# Reading a minibinder interface on a GIY-YIG domain

The binder covers a surface of a GIY-YIG domain-containing protein where a strand bearing aromatic side chains lies among helices rich in charged residues. It is a 93-residue minibinder that meets this surface mainly through its first and third helices.

Target sequence: MTAYAYILRCADGTLYAGWTNDLRKRLAAHNAGRGAKYTKGRLPVELFYCEGFATKEEAMSREAAIKKMSRGKKLALRNVKIYG

Starting binder: SLQPLKEARFLLSRMKSFIQKAKAIGLPDFTDDDIREVEDAAAALETKLKAAEAAGGGELEAALAPLEETVNEASEDFIDLTNIFDELYEKSQ

Co-folded model of the target and the binder:
């Protein structure tokens, strides 16, 4: 797998959806306060869901689809994969 | 590989669609400056994409790596802004 779509659970309970080609590095950047404006004010974040793909385009497309989901539907995904 | 072209086209389409949605909905806390940030990033991405599409041979290959880097950086900023927008929209419902 070369790319991932993922969901983070922030400290305030809100969800952050994104995609990356390096999940471990991206999670570390978020928790170091270098990830995104959204997550900086809501640290620590934890990996709630991840899904791997063969291409960046597939991961980007999946992230777009996840962002259209309601909060309840995102929570129902429930699969957390640790890549490591 | 021509994957950076596909990635750039997909991202640009998403950014343009998002700009139209954000303007149509008009959330008070998602400001004109936030929308302008996406507009500026989309314009910059489109400029690089058009340059790469117009290039040939070795010029195209040399353009693909900078285009991919632009896609990655623009994606991170766009992802951030869309998460901000989505939360504000959910709160407004």
């Amino acid at each position: 797998m070369t790319a991932y779509a993922y969901i983070l659970r922030c400290a305030d309970g809100t969800l952050y959806a994104g995609w990356t080609n390096d999940l471990r590095k991206r999670l570390a950047a978020h928790n170091a306060g270098r990830g995104a404006k959204y997550t900086k004010g809501r640290l620590p974040v934890e990996l709630f869901y991840c899904e791997g793909f063969a291409t960046k385009e597939e991961a980007m497309s999946r992230e777009a689809a996840i962002k259209k989901m309601s909060r309840g539907k995102k929570l129902a995904l429930r699969n957390v994969k640790i890549y490591g | 590989s021509l994957q950076p072209l596909k990635e750039a086209r997909f991202l640009l389409s998403r950014m343009k669609s998002f700009i139209q949605k954000a303007k149509a909905i008009g959330l008070p806390d998602f400001t004109d400056d936030d929308i302008r940030e996406v507009e500026d990033a989309a314009a910059a991405l489109e400029t690089k994409l058009k340059a790469a599409e117009a290039a040939g041979g070795g010029e195209l290959e040399a353009a693909l790596a900078p285009l991919e880097e632009t896609v990655n950086e623009a994606s991170e900023d766009f992802i951030d802004l869309t998460n901000i927008f989505d939360e504000l929209y959910e709160k407004s419902q």

All structures and binding outcomes here are computed predictions, not measurements. Each mutant makes one replacement in the incumbent, the best design so far, and is compared with it.

## Helix 3 and the target's strand

Q: If we change binder Asn83 to Asp, should we expect an improvement?

A: No, expect a steep decline. In helix 3, Asn83 rests against target Tyr16 and Tyr38 and hydrogen-bonds to the backbone of target Ala17. The mutant cannot be placed reliably. Aspartate has a similar shape, but its charge and lack of a hydrogen-bond donor may not suit that backbone.

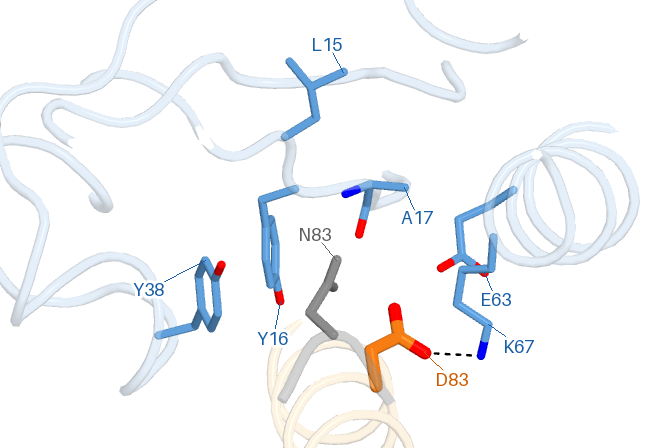
Binder Asn83 to Asp near target Tyr16, Ala17 and Tyr38, with the old side chain gray, the new one orange and target residues blue. Each close-up shows one of several predicted models, with close polar atoms joined by dashes; some don't hold up in repeat predictions, and the text doesn't count them.

Q: Is binder Ser75 to Val tolerated without loss of affinity?

A: No, predicted affinity falls sharply. Both side chains touch target Trp19 from helix 3, but binder Ile79 loses its backbone hydrogen bond to target Lys67. The branched valine may need more room and nudge the helix.

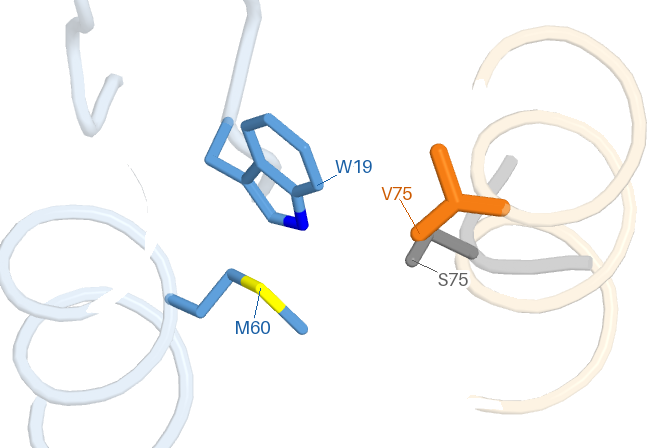
Binder Ser75 to Val near target Trp19 and Met60.

Q: Weaker or stronger: the binder with Asn83 to Phe?

A: Much weaker, by prediction, with no dependable bound structure. A ring might seem suited to the target's tyrosines, but it is bulky and cannot supply the hydrogen bond to target Ala17.

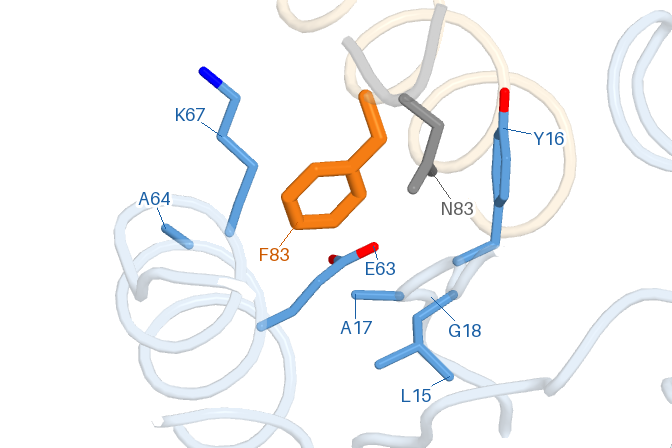
Binder Asn83 to Phe near target Tyr16, Ala17 and Gly18.

Q: Would the binder bind better or worse after Asn83 to Gln?

A: Far worse, the model suggests, and its placement is uncertain. Glutamine keeps the amide, so its extra carbon probably spoils the alignment with target Ala17.

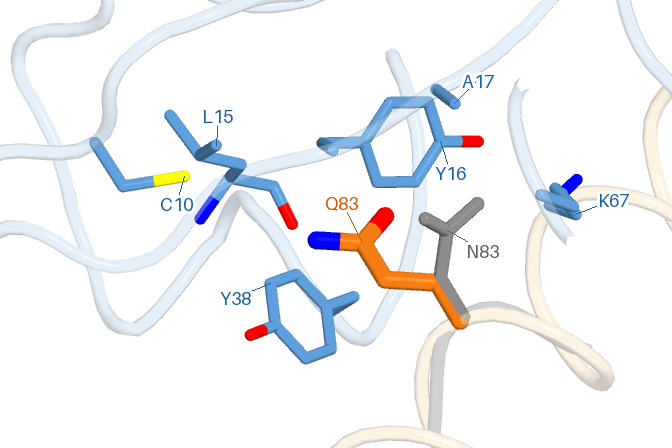
Binder Asn83 to Gln, overlaid on the incumbent's pose, near target Tyr16, Ala17 and Tyr38.

## Around the target's lysines

Q: Should we expect the binder to improve with Asp80 to Asn?

A: No, expect a large decline. Asp80, in helix 3, touches target Ala36 and Lys37 and hydrogen-bonds to the backbone of target Lys37 and Tyr38. No convincing complex emerges with asparagine, which suggests that this backbone prefers a charged acceptor.

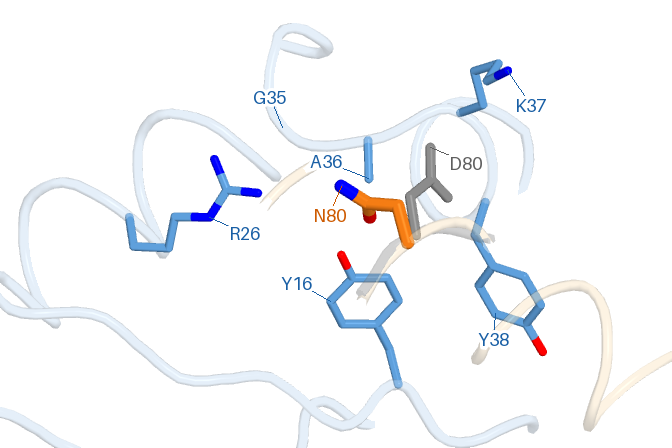
Binder Asp80 to Asn, overlaid on the incumbent's pose, near target Ala36, Lys37 and Tyr38.

Q: Can the binder take Asp86 to Pro without losing affinity?

A: No, a severe loss is predicted. Asp86 only grazes target Lys67, yet the mutant has no reliable placement. Proline lacks the backbone hydrogen that helices use, so it may distort helix 3.

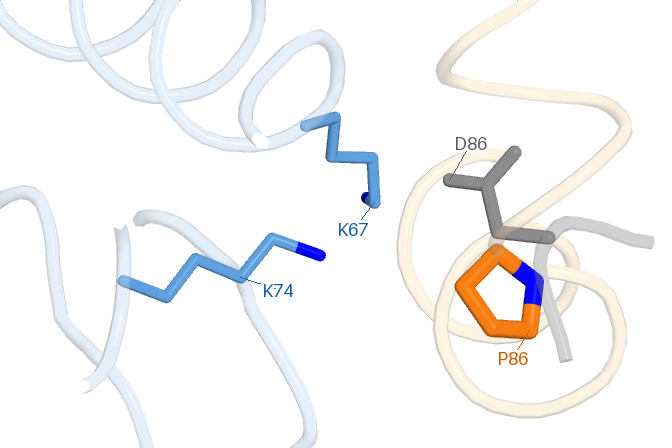
Binder Asp86 to Pro, overlaid on the incumbent's pose, near target Lys67 and Lys74.

Q: Weaker or stronger: the binder with Glu7 to Arg?

A: Far weaker in the model. From helix 1, Glu7 lies against target Lys56 and Met60 and forms a salt bridge with the lysine. Arginine leaves the complex uncertain, plausibly because it puts a long, positive side chain beside a like charge.

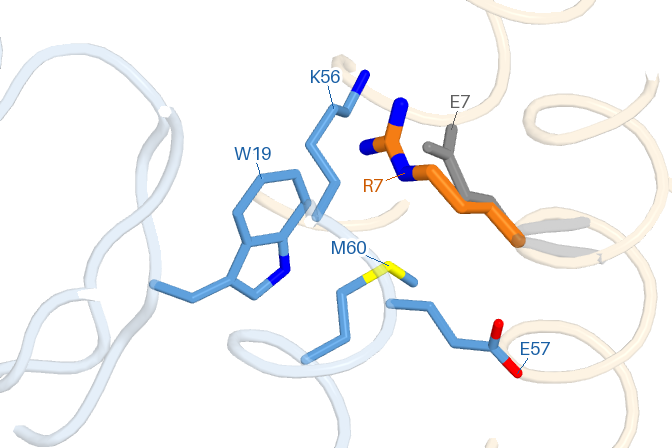
Binder Glu7 to Arg, overlaid on the incumbent's pose, near target Lys56, Glu57 and Met60.

Q: Would the binder fare better or worse after Asp80 to Phe?

A: Much worse, by prediction, without a trustworthy bound arrangement. Phenylalanine cannot accept the backbone hydrogen bonds from target Lys37 and Tyr38, and its bulk may add to the cost.

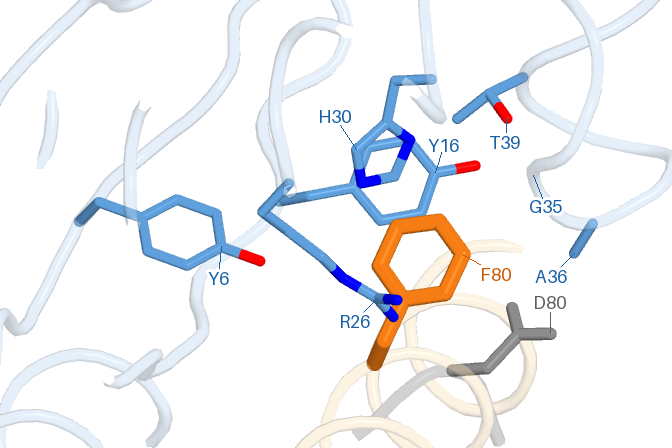
Binder Asp80 to Phe near target Tyr16, Arg26 and Ala36.

Q: If we change binder Glu68 to Asp, should we expect an improvement?

A: Yes, improvement is expected. Either acid forms a salt bridge from helix 3 to target Lys56, so the contacts do not explain the gain. Perhaps the shorter side chain gives up less freedom on binding. The incumbent now carries Asp68.

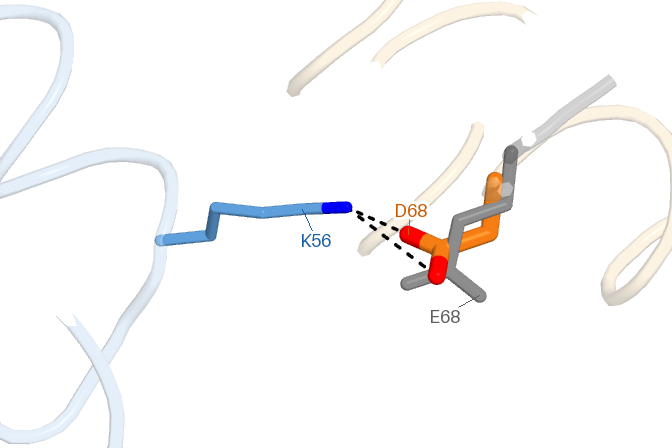
Binder Glu68 to Asp near target Lys56.

Q: Is binder Asn72 to Leu tolerated without loss of affinity?

A: Yes, predicted affinity is about unchanged. This helix 3 position trades a hydrogen bond to target Lys56 for packing against target Trp19 and Asn21, while binder Glu7 loses its salt bridge to that lysine. Gains and losses may cancel. The incumbent keeps Asn72.

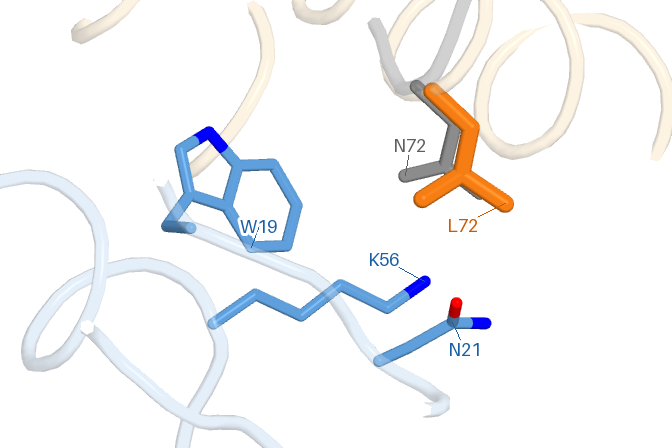
Binder Asn72 to Leu near target Trp19, Asn21 and Lys56.

## The strand and the helix bearing target Met60

Q: Weaker or stronger: the binder with Asn83 to Leu?

A: Predicted to be far weaker, with no settled position on the target. Leucine is close to asparagine in size but nonpolar, suggesting that filling the space cannot replace the hydrogen bond to target Ala17.

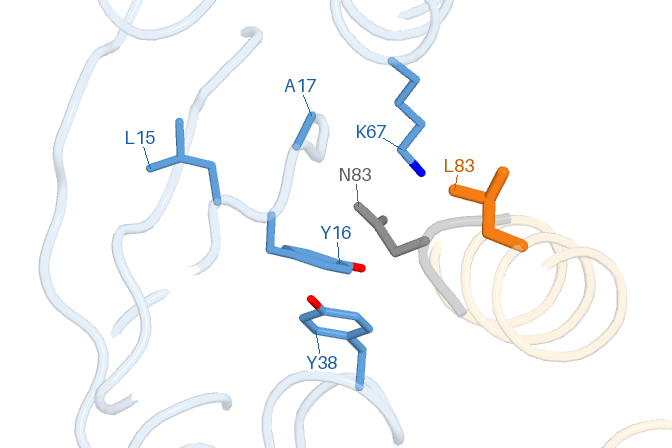
Binder Asn83 to Leu near target Tyr16, Ala17 and Tyr38.

Q: Would the binder bind better or worse after Phe10 to Asp?

A: Far worse, as modelled. Phe10, in helix 1, covers target Met60 and Ser61, whereas the mutant yields no credible complex. A small charged group is probably a poor partner for the greasy methionine.

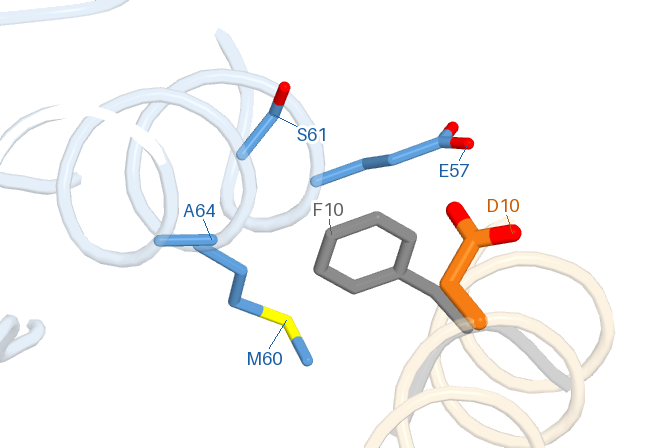
Binder Phe10 to Asp, overlaid on the incumbent's pose, near target Glu57, Met60 and Ser61.

Q: Should we expect the binder to improve with Asn83 to Ser?

A: No, expect a large drop, and the bound structure is doubtful. Serine can form hydrogen bonds, but may be too short to reach target Ala17 while also touching target Tyr16 and Tyr38.

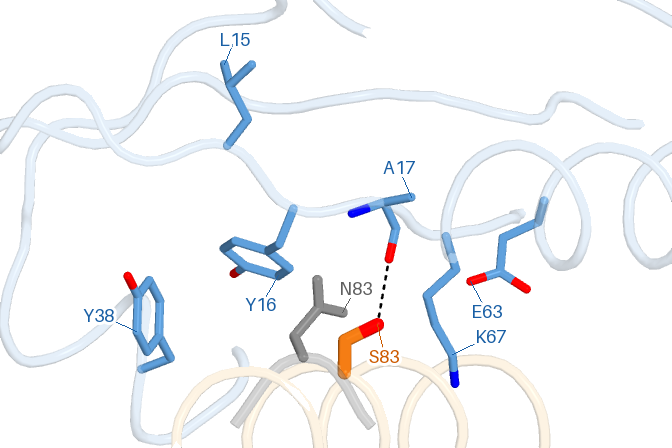
Binder Asn83 to Ser near target Tyr16, Ala17 and Tyr38.

Q: Does the binder keep its affinity with Thr82 to Lys?

A: No, the computed loss is large. Thr82, in helix 3, leans on target Lys67 and hydrogen-bonds to it. The mutant cannot be positioned with confidence, possibly because the two lysines repel.

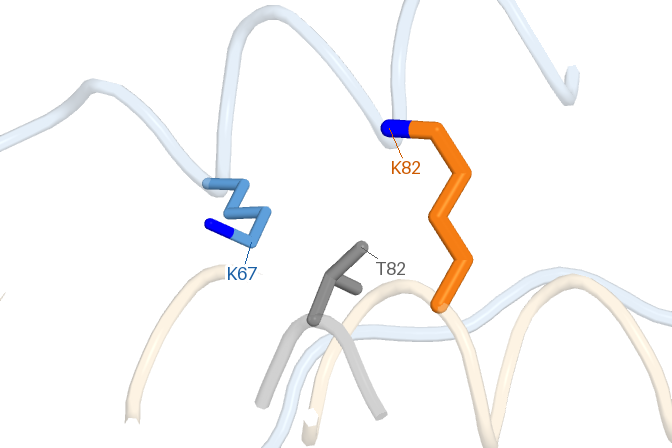
Binder Thr82 to Lys near target Lys67.

Q: Weaker or stronger: the binder with Phe10 to Tyr?

A: Stronger, by prediction. Tyrosine keeps the ring against target Met60 and Ser61 and also reaches target Glu57, while binder Arg14 gains a hydrogen bond to the backbone of target Met60. These additions seem to outweigh two losses: binder Glu7's salt bridge to target Lys56 and binder Thr82's packing against target Lys67. Tyr10 joins Asp68 in the incumbent.

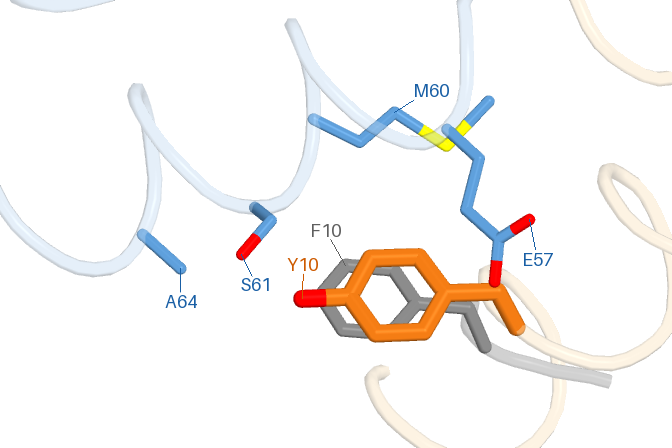
Binder Phe10 to Tyr near target Glu57, Met60 and Ser61.

Q: Would the binder bind better or worse after Glu7 to Asp?

A: Better, in the model. The incumbent's Glu7 touches target Lys56 and Met60 without a salt bridge. Aspartate gives up the methionine, stays against the lysine and hydrogen-bonds to the backbone of target Glu57. Binder Gln3 also gains contact with target Thr55 and a hydrogen bond to target Glu57. This fit apparently offsets bringing two acids close together, and Asp7 is carried forward.

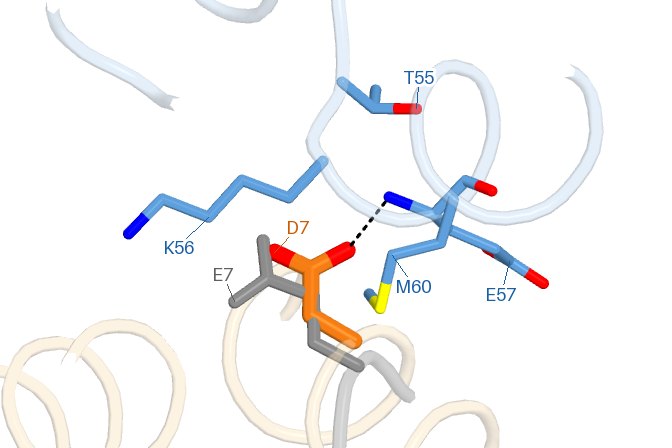
Binder Glu7 to Asp near target Thr55, Lys56, Glu57 and Met60.

Q: If we change binder Ile79 to Leu, should we expect an improvement?

A: No, expect a decline. Ile79, in helix 3, lies across target Tyr16, Gly18 and Trp19. Leucine exchanges the tyrosine contact for one with target Glu63, and binder Ile84 loses touch with target Lys37. Isoleucine's branching probably fits the strand better, and the incumbent keeps it.

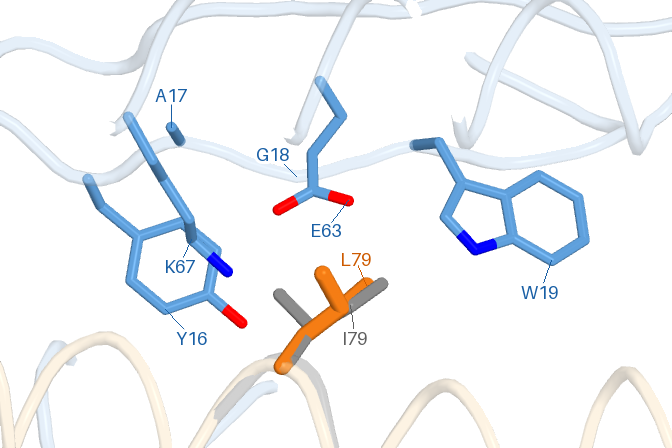
Binder Ile79 to Leu near target Tyr16, Gly18, Trp19 and Glu63.

## The whole interface

The best design in the series combines Glu68 to Asp, Phe10 to Tyr and Glu7 to Asp. It has a confidently modelled interface and is predicted to bind far better than the start.

Final binder: SLQPLKDARYLLSRMKSFIQKAKAIGLPDFTDDDIREVEDAAAALETKLKAAEAAGGGELEAALAPLDETVNEASEDFIDLTNIFDELYEKSQ

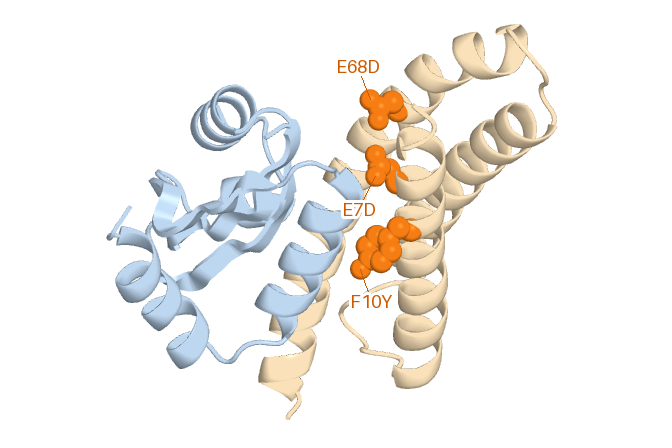
The final complex, with the target pale blue, the binder pale orange and side chains that differ from the start as orange spheres.

On binder helix 3, the predictions favor precise polar partners for the target's backbone: Asn83 for target Ala17, and Asp80 for target Lys37 and Tyr38. They also favor binder Ile79 across the strand, a small Ser75 beside target Trp19, a neutral Thr82 at target Lys67 and a short acid, Asp68, at target Lys56. Binder position 72 accepts either asparagine or leucine.

On binder helix 1, they favor aspartate at position 7 and an aromatic ring, preferably tyrosine, at position 10 over target Met60.

They argue against positive charges at binder positions 7 and 82, an acid at 10 and proline at 86. Even conservative replacements look costly at positions 79, 80 and 83, where shape and hydrogen bonding appear to need a close match.